# Designing a minibinder for a Fusarium BTB domain-containing protein

The target is a BTB domain-containing protein from Fusarium: MKPSLLVFAPKGDTDIILRKPNFRSHPEPLPEAADPDAAEEENELERPASEEFKDFTSSIQSRGDLKNLKPFYEHGQNAELCYRVSSAHLMLASPVFKAMLDGPFKESCRNQNGRFEAKAFEYSAEALLILLDIMHGHHRRVPKTMELSLLTEMAILVDYYICHEIVEMFSENWIASVIQEDEIEGSDYQANISRLFISWVFEKTELFNSVVYSILKLTARPIRTDLPLPNTILDSLEQRGQSLTQGFLDNLYELLDSFWSSDGGYAQLRLGGHEPYGPSC

The starting binder: SVALALDYVKKSLDKVENIYRNGEDNWDDAQSLKEEVDDILENLKELKDSAEASGSMTEEDKKEEKEYEKRLKELRKKIEKLIKKKEKEEAEKQ

Modelled complex:
């Protein structure tokens, strides 16, 4: 098994080792899919993304190759990617990396090769690459738009590493490309949970409130997600959903009574919009 | 600072708790996750030792450190129980 190396700085002093890449989106073994010839060709190239990234160059061959990496090798061994980076750029971009690399932790000690090592787990390999390109000023490599699934993975990283500021110049276009108002109202529940998380991480107040409204219209059940939304937000949304459901029942009974009485005009159903539950970090 | 370092430990702790909650039936994840928990416990010990040497822990920092240590040790016990359950199931298949 050969680890793949991605180089972001020619004098990089830090290795980020990503274990179980793409685990959150790990599918069952992919069927030989819409293009069997393309899938067969990729399989025949054996680890094409890994081999393309062995070189100690700063260039990235293909983000698409990272998207399809499996989290495990044969016999269940964790797959690994190595991202060679600059500790100085990481620490400027992220207070989490600053605490990790400049604190009292084992990550602040150089290994036998003179480099810092930092572990990362289960993240999208493509999302981590994009984030590290941003941190190292490789802006031409950064996509201007993203699909919802990739932006969700970016939001997971931005939330964990507290690096909202450095991605700020790109995130407006990313969010605009995946969050349209008519798509919110027509989207399935899980896609709107992702949009909820994205809007919370990137502090998009109006979008957050619109997505909350759409979710609560469909269900009062507790939100179930593997996304790292704060429990306070999840609890608040559950309480609002329960209150709306009870309010509908009460208003329905009042309305029925008004049809049989000489005086109608009961209280309007109140559906609250309020300030988003943005990150406090 | 000690507060920033505790915030990093909390981020790490929240992540491993989330992984456990979402994937507890995968025995390979259980071994890997136990290693991650042990690494966080080691870092928390290093933070505690460093902060005691410099006298820089507030009472609030001490309370947070104790809370995080407790949560990590409880999680480790749950993971160890899961690992033993998986090993028993593997033995019964033979």
């Amino acid at each position: 098994m050969k680890p793949s190396l991605l180089v972001f700085a020619p004098k990089g002093d830090t290795d980020i080792i990503l274990r179980k890449p793409n685990f959150r989106s790990h599918p069952e073994p992919l069927p030989e899919a819409a293009d069997p010839d393309a899938a067969e060709e990729e399989n025949e190239l054996e680890r094409p993304a890994s081999e393309e990234f062995k070189d100690f160059t700063s260039s990235i061959q293909s983000r698409g190759d990272l998207k399809n990496l499996k989290p495990f090798y044969e016999h269940g061994q964790n797959a690994e990617l190595c991202y060679r980076v600059s500790s100085a750029h990481l620490m400027l971009a992220s207070p989490v990396f600053k605490a990790m690399l400049d604190g009292p932790f084992k990550e602040s000690c150089r290994n036998q090769n003179g480099r810092f090592e930092a572990k990362a787990f289960e993240y999208s390999a493509e999302a981590l690459l994009i984030l590290l390109d941003i941190m190292h000023g490789h802006h031409r490599r950064v996509p201007k738009t993203m699909e919802l699934s990739l932006l969700t993975e970016m939001a997971i990283l931005v939330d964990y590493y507290i690096c909202h500021e450095i991605v700020e110049m790109f995130s407006e276009n990313w969010i605009a490309s995946v969050i349209q108002e008519d798509e919110i109202e027509g989207s399935d529940y899980q896609a709107n949970i992702s949009r909820l998380f994205i809007s919370w991480v990137f502090e998009k107040t109006e979008l957050f409130n619109s997505v909350v409204y759409s979710i609560l219209k469909l269900t009062a059940r507790p939100i179930r997600t593997d996304l790292p939304l704060p429990n306070t937000i999840l609890d608040s949304l559950e309480q609002r959903g329960q209150s709306l459901t009870q309010g509908f029942l009460d208003n329905l009974y009042e309305l029925l009574d008004s049809f049989w009485s000489s005086d109608g005009g009961y209280a309007q159903l109140r559906l609250g919009g309020h300030e988003p539950y943005g990150p406090s970090c | 600072s000690v507060a920033l370092a505790l915030d990093y430990v909390k981020k790490s702790l929240d992540k491993v708790e989330n992984i456990y909650r979402n994937g507890e039936d995968n025995w390979d994840d259980a071994q890997s996750l136990k290693e991650e928990v042990d690494d966080i416990l080691e870092n928390l010990k290093e933070l505690k030792d460093s902060a005691e040497a410099s006298g820089s822990m507030t009472e609030e920092d001490k309370k947070e450190e104790k809370e995080y240590e407790k949560r990590l040790k409880e999680l480790r016990k749950k993971i160890e129980k899961l690992i033993k359950k998986k090993e028993k199931e593997e033995a019964e298949k033979q």

All structures and outcomes here are computed predictions, untested by experiment.

## 1. What does S12F do in the first helix?

The modelled interaction gets far weaker. The binder's S12 hydrogen-bonds to target Y160, and with phenylalanine there the binder has no reliable placement. The ring cannot make that bond and probably crowds the site.

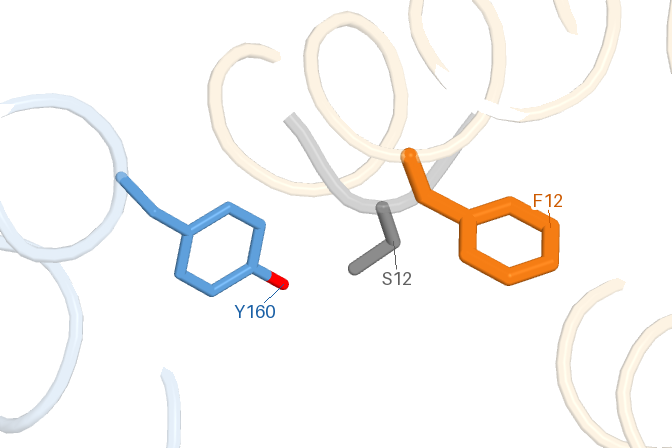
S12F overlaid on the earlier pose beside target Y160, with the old side chain gray, the new one orange and target residues blue. Each close-up shows one of several predicted models, with close polar atoms joined by dashes; the description keeps to bonds found in a majority of the models.

## 2. How does A5I fare?

The calculation strongly disfavors it. Binder A5, in the first helix, rests against target F105. Isoleucine leaves the binding position uncertain, suggesting room for a methyl group but not a branched side chain.

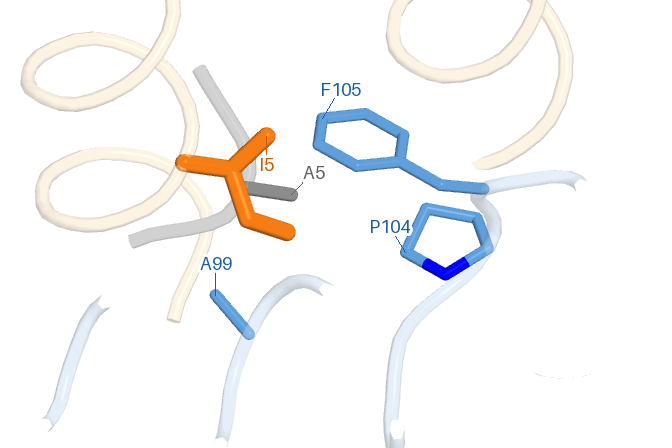
A5I with target A99, P104 and F105.

## 3. What if S12F comes with D28L?

The pair is much less likely to bind, by the model. Binder D28, in the second helix, has no lasting target contact, and leucine there does not rescue S12F: the complex again cannot be placed reliably.

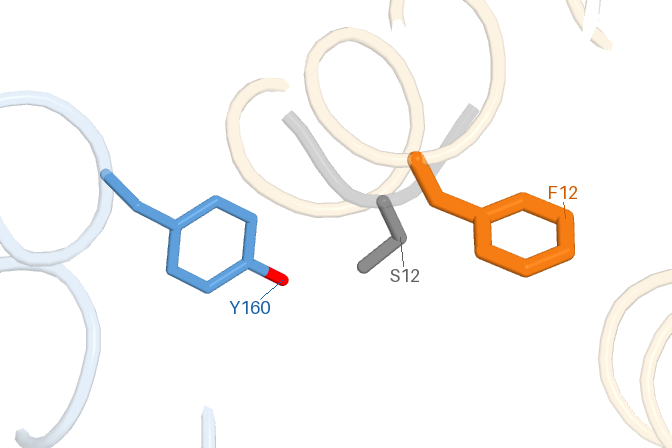
S12F from this pair, overlaid on the earlier pose beside target Y160.

## 4. What does S32D change?

The modelled interaction gets stronger, and this variant becomes the working design. In the binder's second helix, S32 only grazes target K20 and N78, whereas aspartate hydrogen-bonds to N78. Its negative charge probably also suits the nearby lysine.

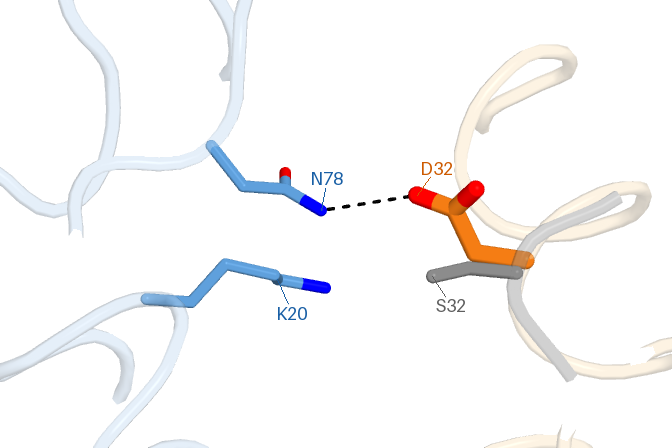
S32D with target K20 and N78.

## 5. How do Y8L and E60S fare together?

They are heavily disfavored by the calculation. Binder Y8 lies against target V96, M100 and F105 and hydrogen-bonds to E107. Leucine keeps the hydrophobic partners and adds Y160, but loses E107. The binder shifts, and its L47 leaves target F105. Position 60, in the third helix, stays off the target, making Y8L the likelier cause.

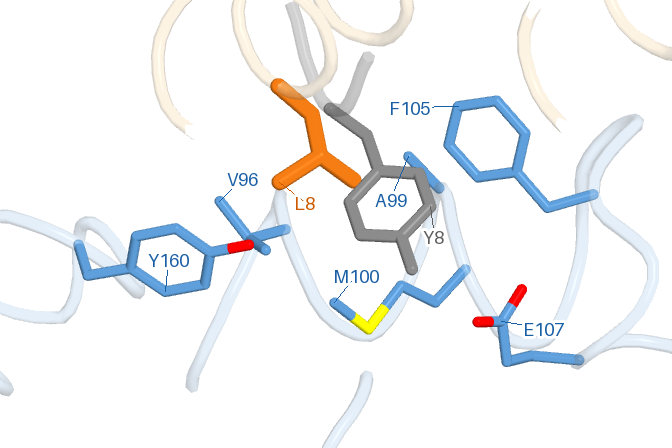
Y8L with target V96, A99, M100, F105, E107 and Y160.

## 6. What happens with N26M?

The model finds binding far less likely. N26 sits in a binder loop with no consistent target partner, yet methionine leaves the pose unresolved. The contacts do not explain this; perhaps asparagine supports the loop's shape.

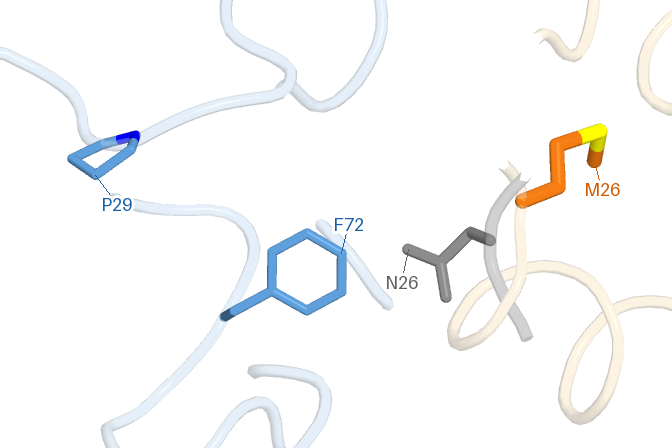
N26M with target P29 and F72.

## 7. What about E46K with K86Y?

The calculation favors the pair, and both join the working design. In the second helix, binder E46 merely brushes target P104, while lysine lies against F105, plausibly through its long hydrocarbon stem. Position 86, in the third helix, has no persistent target contact either way, though neither substitution is tested alone.

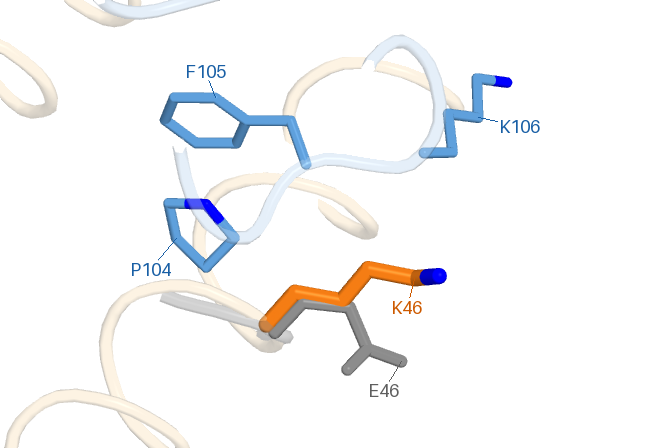
E46K with target P104, F105 and K106.

## 8. What does L47Y do?

It weakens the modelled interaction. Binder L47, in the second helix, contacts target P104 and F105, but tyrosine keeps only F105. The hydrogen bond from binder S12 to target Y160 also disappears, so the larger ring may alter how this particular design sits.

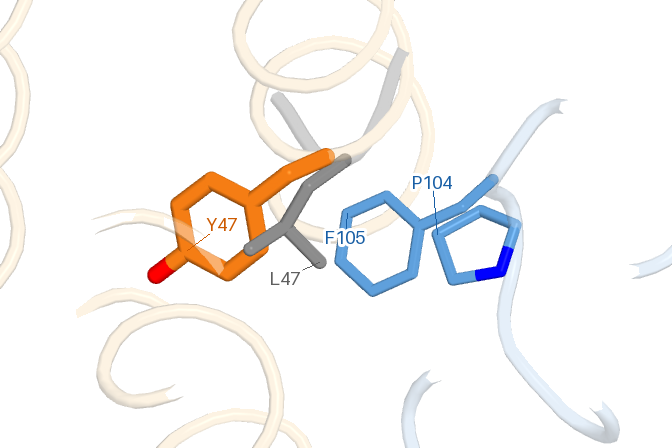
L47Y with target P104 and F105.

## 9. How do D7L and E24Q affect the design?

Binding becomes more likely, by the model, and both are carried forward. Binder D7 has no regular partner, whereas leucine reaches target I162, extending the first helix's hydrophobic face. Binder loop position 24 gives up a faint touch on target P27. Elsewhere, binder K46 gains contact with target K106, while binder E36 loses a salt bridge to target K119. The added packing may explain the gain, but the substitutions are not separated.

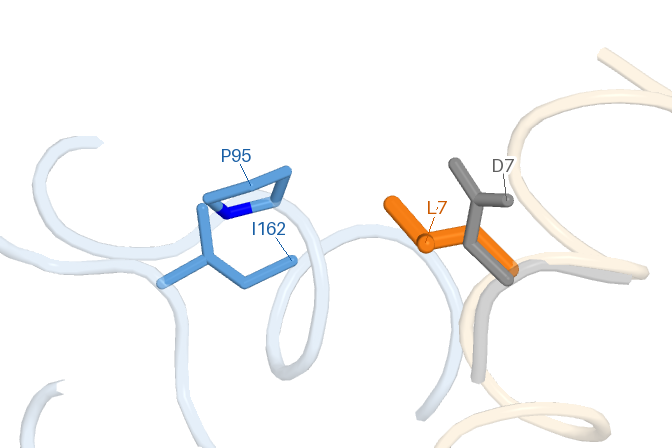
D7L with target P95 and I162.

## 10. What follows from Y8W?

The modelled interaction becomes much weaker. Tryptophan still covers target V96, M100, F105 and E107, but hydrogen-bonds to Y160 instead of E107. Binder K15 also loses its bond to the target's F121 backbone and its packing against Y123. As Y8L suggested, hydrophobic coverage alone seems insufficient here.

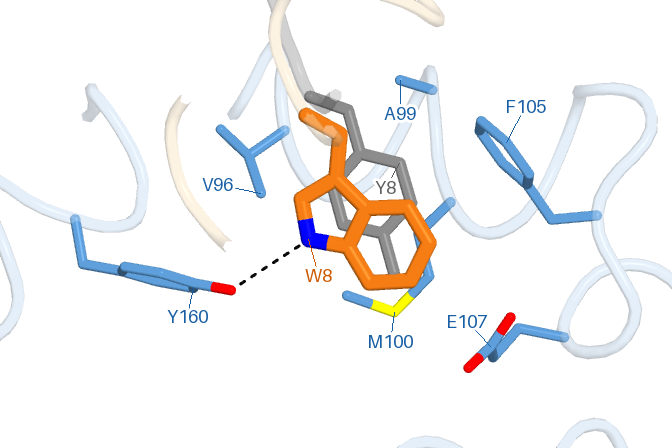
Y8W with target V96, A99, M100, F105, E107 and Y160.

## 11. What do N43D and K46E do together?

The calculation disfavors them. Binder N43, in the second helix, hydrogen-bonds to target E107 and the K106 backbone. Aspartate stays against F105 but loses both bonds and puts a negative charge near E107. Glutamate at binder position 46 only skims the loop where lysine packed. Binder N22 gains a bond to the target's D226 backbone, but binder Y8 and D39 lose some packing. Both repulsion and looser contact probably contribute.

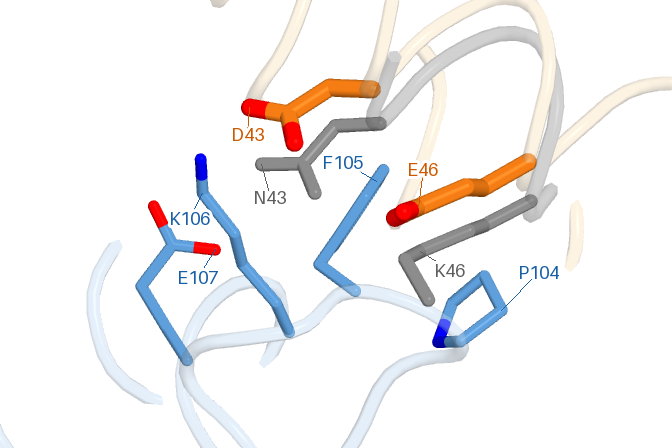
N43D and K46E with target P104, F105, K106 and E107.

## 12. How does K15W fare?

This variant is far less likely to bind, by the model. From the first helix, binder K15 lies along target Y123 and Y160 and hydrogen-bonds to Y123 and the F121 backbone. Tryptophan yields no dependable pose, probably because its rigid rings cannot follow lysine's slender path.

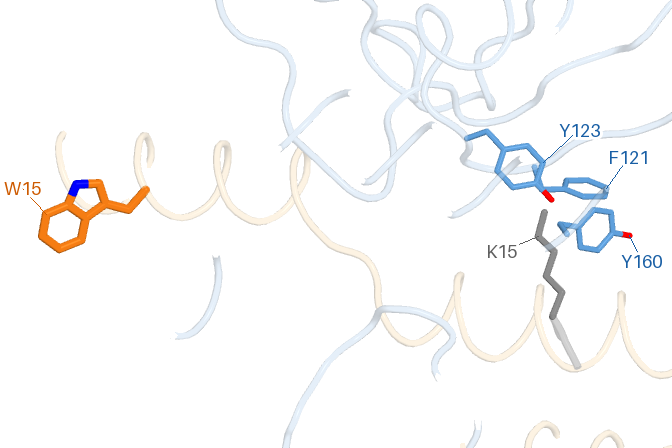
K15W overlaid on the earlier pose, with target F121, Y123 and Y160.

## 13. What happens with L4D and K11G?

The modelled interaction weakens. In the first helix, binder L4 covers target P95, K98 and A99, while aspartate scarcely reaches A99. Binder K11 forms a salt bridge and a backbone hydrogen bond with target D159 and leans on Y160 and I162; glycine keeps only a trace of contact with Y160. Either loss could matter, and glycine may also loosen the helix.

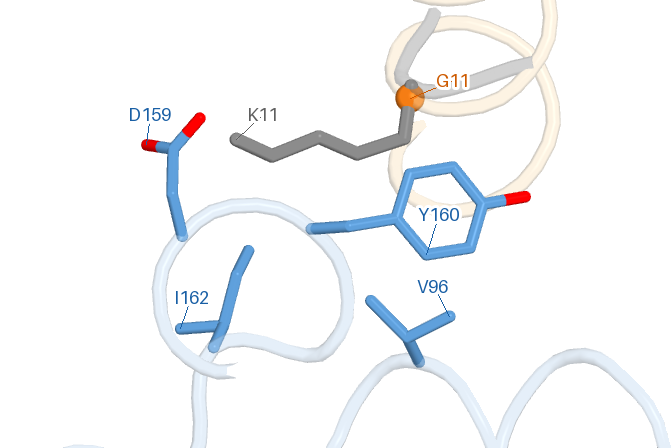
K11G with target V96, D159, Y160 and I162.

## 14. What about K11I with K15I?

The calculation strongly disfavors the pair and finds no convincing placement. Isoleucine is hydrophobic like a lysine stem, but shorter, branched and uncharged. It cannot supply the lysines' polar bonds to target D159, F121 and Y123, a likely reason for the drop.

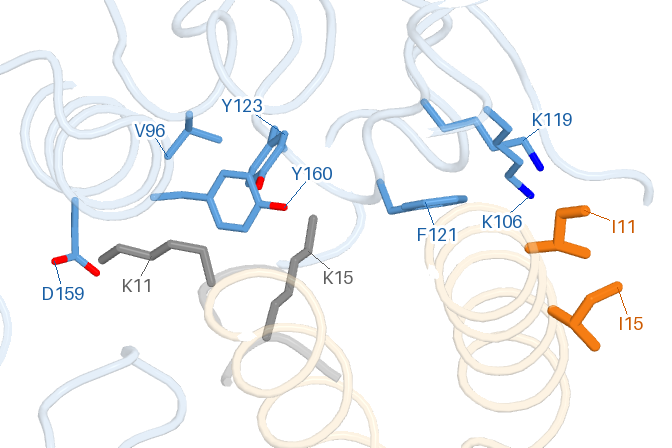
K11I and K15I overlaid on the earlier pose, with target residues including F121, Y123, D159 and Y160.

## 15. What does K15S change?

The model makes binding less likely. Serine hardly reaches target Y160 and loses the bonds to F121 and Y123. The binder shifts: its Y8 leaves target V96, and its N18 and N22 leave D226. In return, binder E36 forms a salt bridge with target K119, and binder N43 packs against target K106. Serine costs less than tryptophan, perhaps because a gap is easier to accommodate than excess bulk.

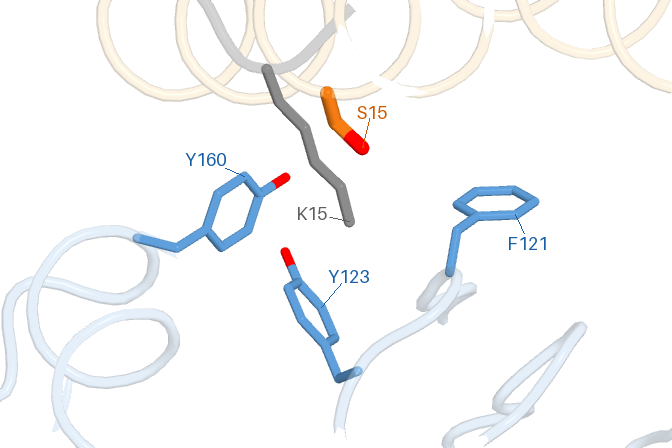
K15S with target F121, Y123 and Y160.

## 16. How does L47Y fare with D7L and E24Q in place?

The modelled interaction is about unchanged, so the working design keeps leucine. This time tyrosine holds target P104 and releases F105. Binder L7 gains target P95 and V96, while binder Y8 loses V96 and binder E36 approaches the target's like-charged E122. These changes may cancel out, and comparison with trial 8 suggests the effect depends on the surrounding sequence.

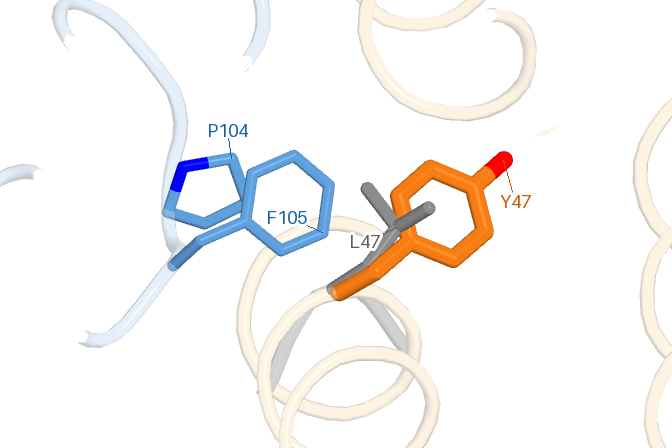
L47Y in this background, with target P104 and F105.

## What does this target want from a binder?

The best design comes from trial 9 and carries D7L, E24Q, S32D, E46K and K86Y. The calculation strongly favors it over the start and predicts its interface with confidence.

Its sequence: SVALALLYVKKSLDKVENIYRNGQDNWDDAQDLKEEVDDILENLKKLKDSAEASGSMTEEDKKEEKEYEKRLKELRKKIEKLIKKYEKEEAEKQ

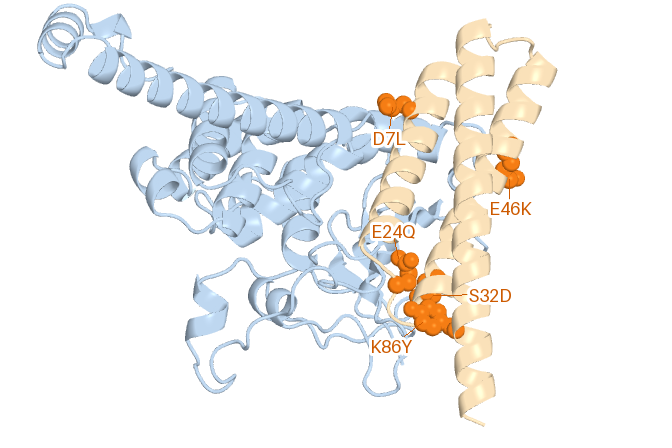
The final complex, with the target pale blue, the binder pale orange and side chains that differ from the start as orange spheres.

In the binder's first helix, the predictions favor small residues at 5 and 12, facing target F105 and Y160. They also favor side chains that both pack and hydrogen-bond: tyrosine at 8 for target M100, F105 and E107, lysine at 15 for F121 and Y123, and probably lysine at 11 for D159. Leucines at binder positions 4 and 7 appear to extend the hydrophobic face, though that evidence comes from paired substitutions.

In the second helix, the predictions favor aspartate at 32, near target K20 and N78. Paired trials point to neutral asparagine at 43 and lysine at 46, which join binder L47 around target F105. Binder D29, D39 and E42 form salt bridges with target lysines but are never varied.

The predictions argue against bulk at binder positions 5, 12 and 15, replacing Y8, negative charge beside target E107, and methionine at loop position 26.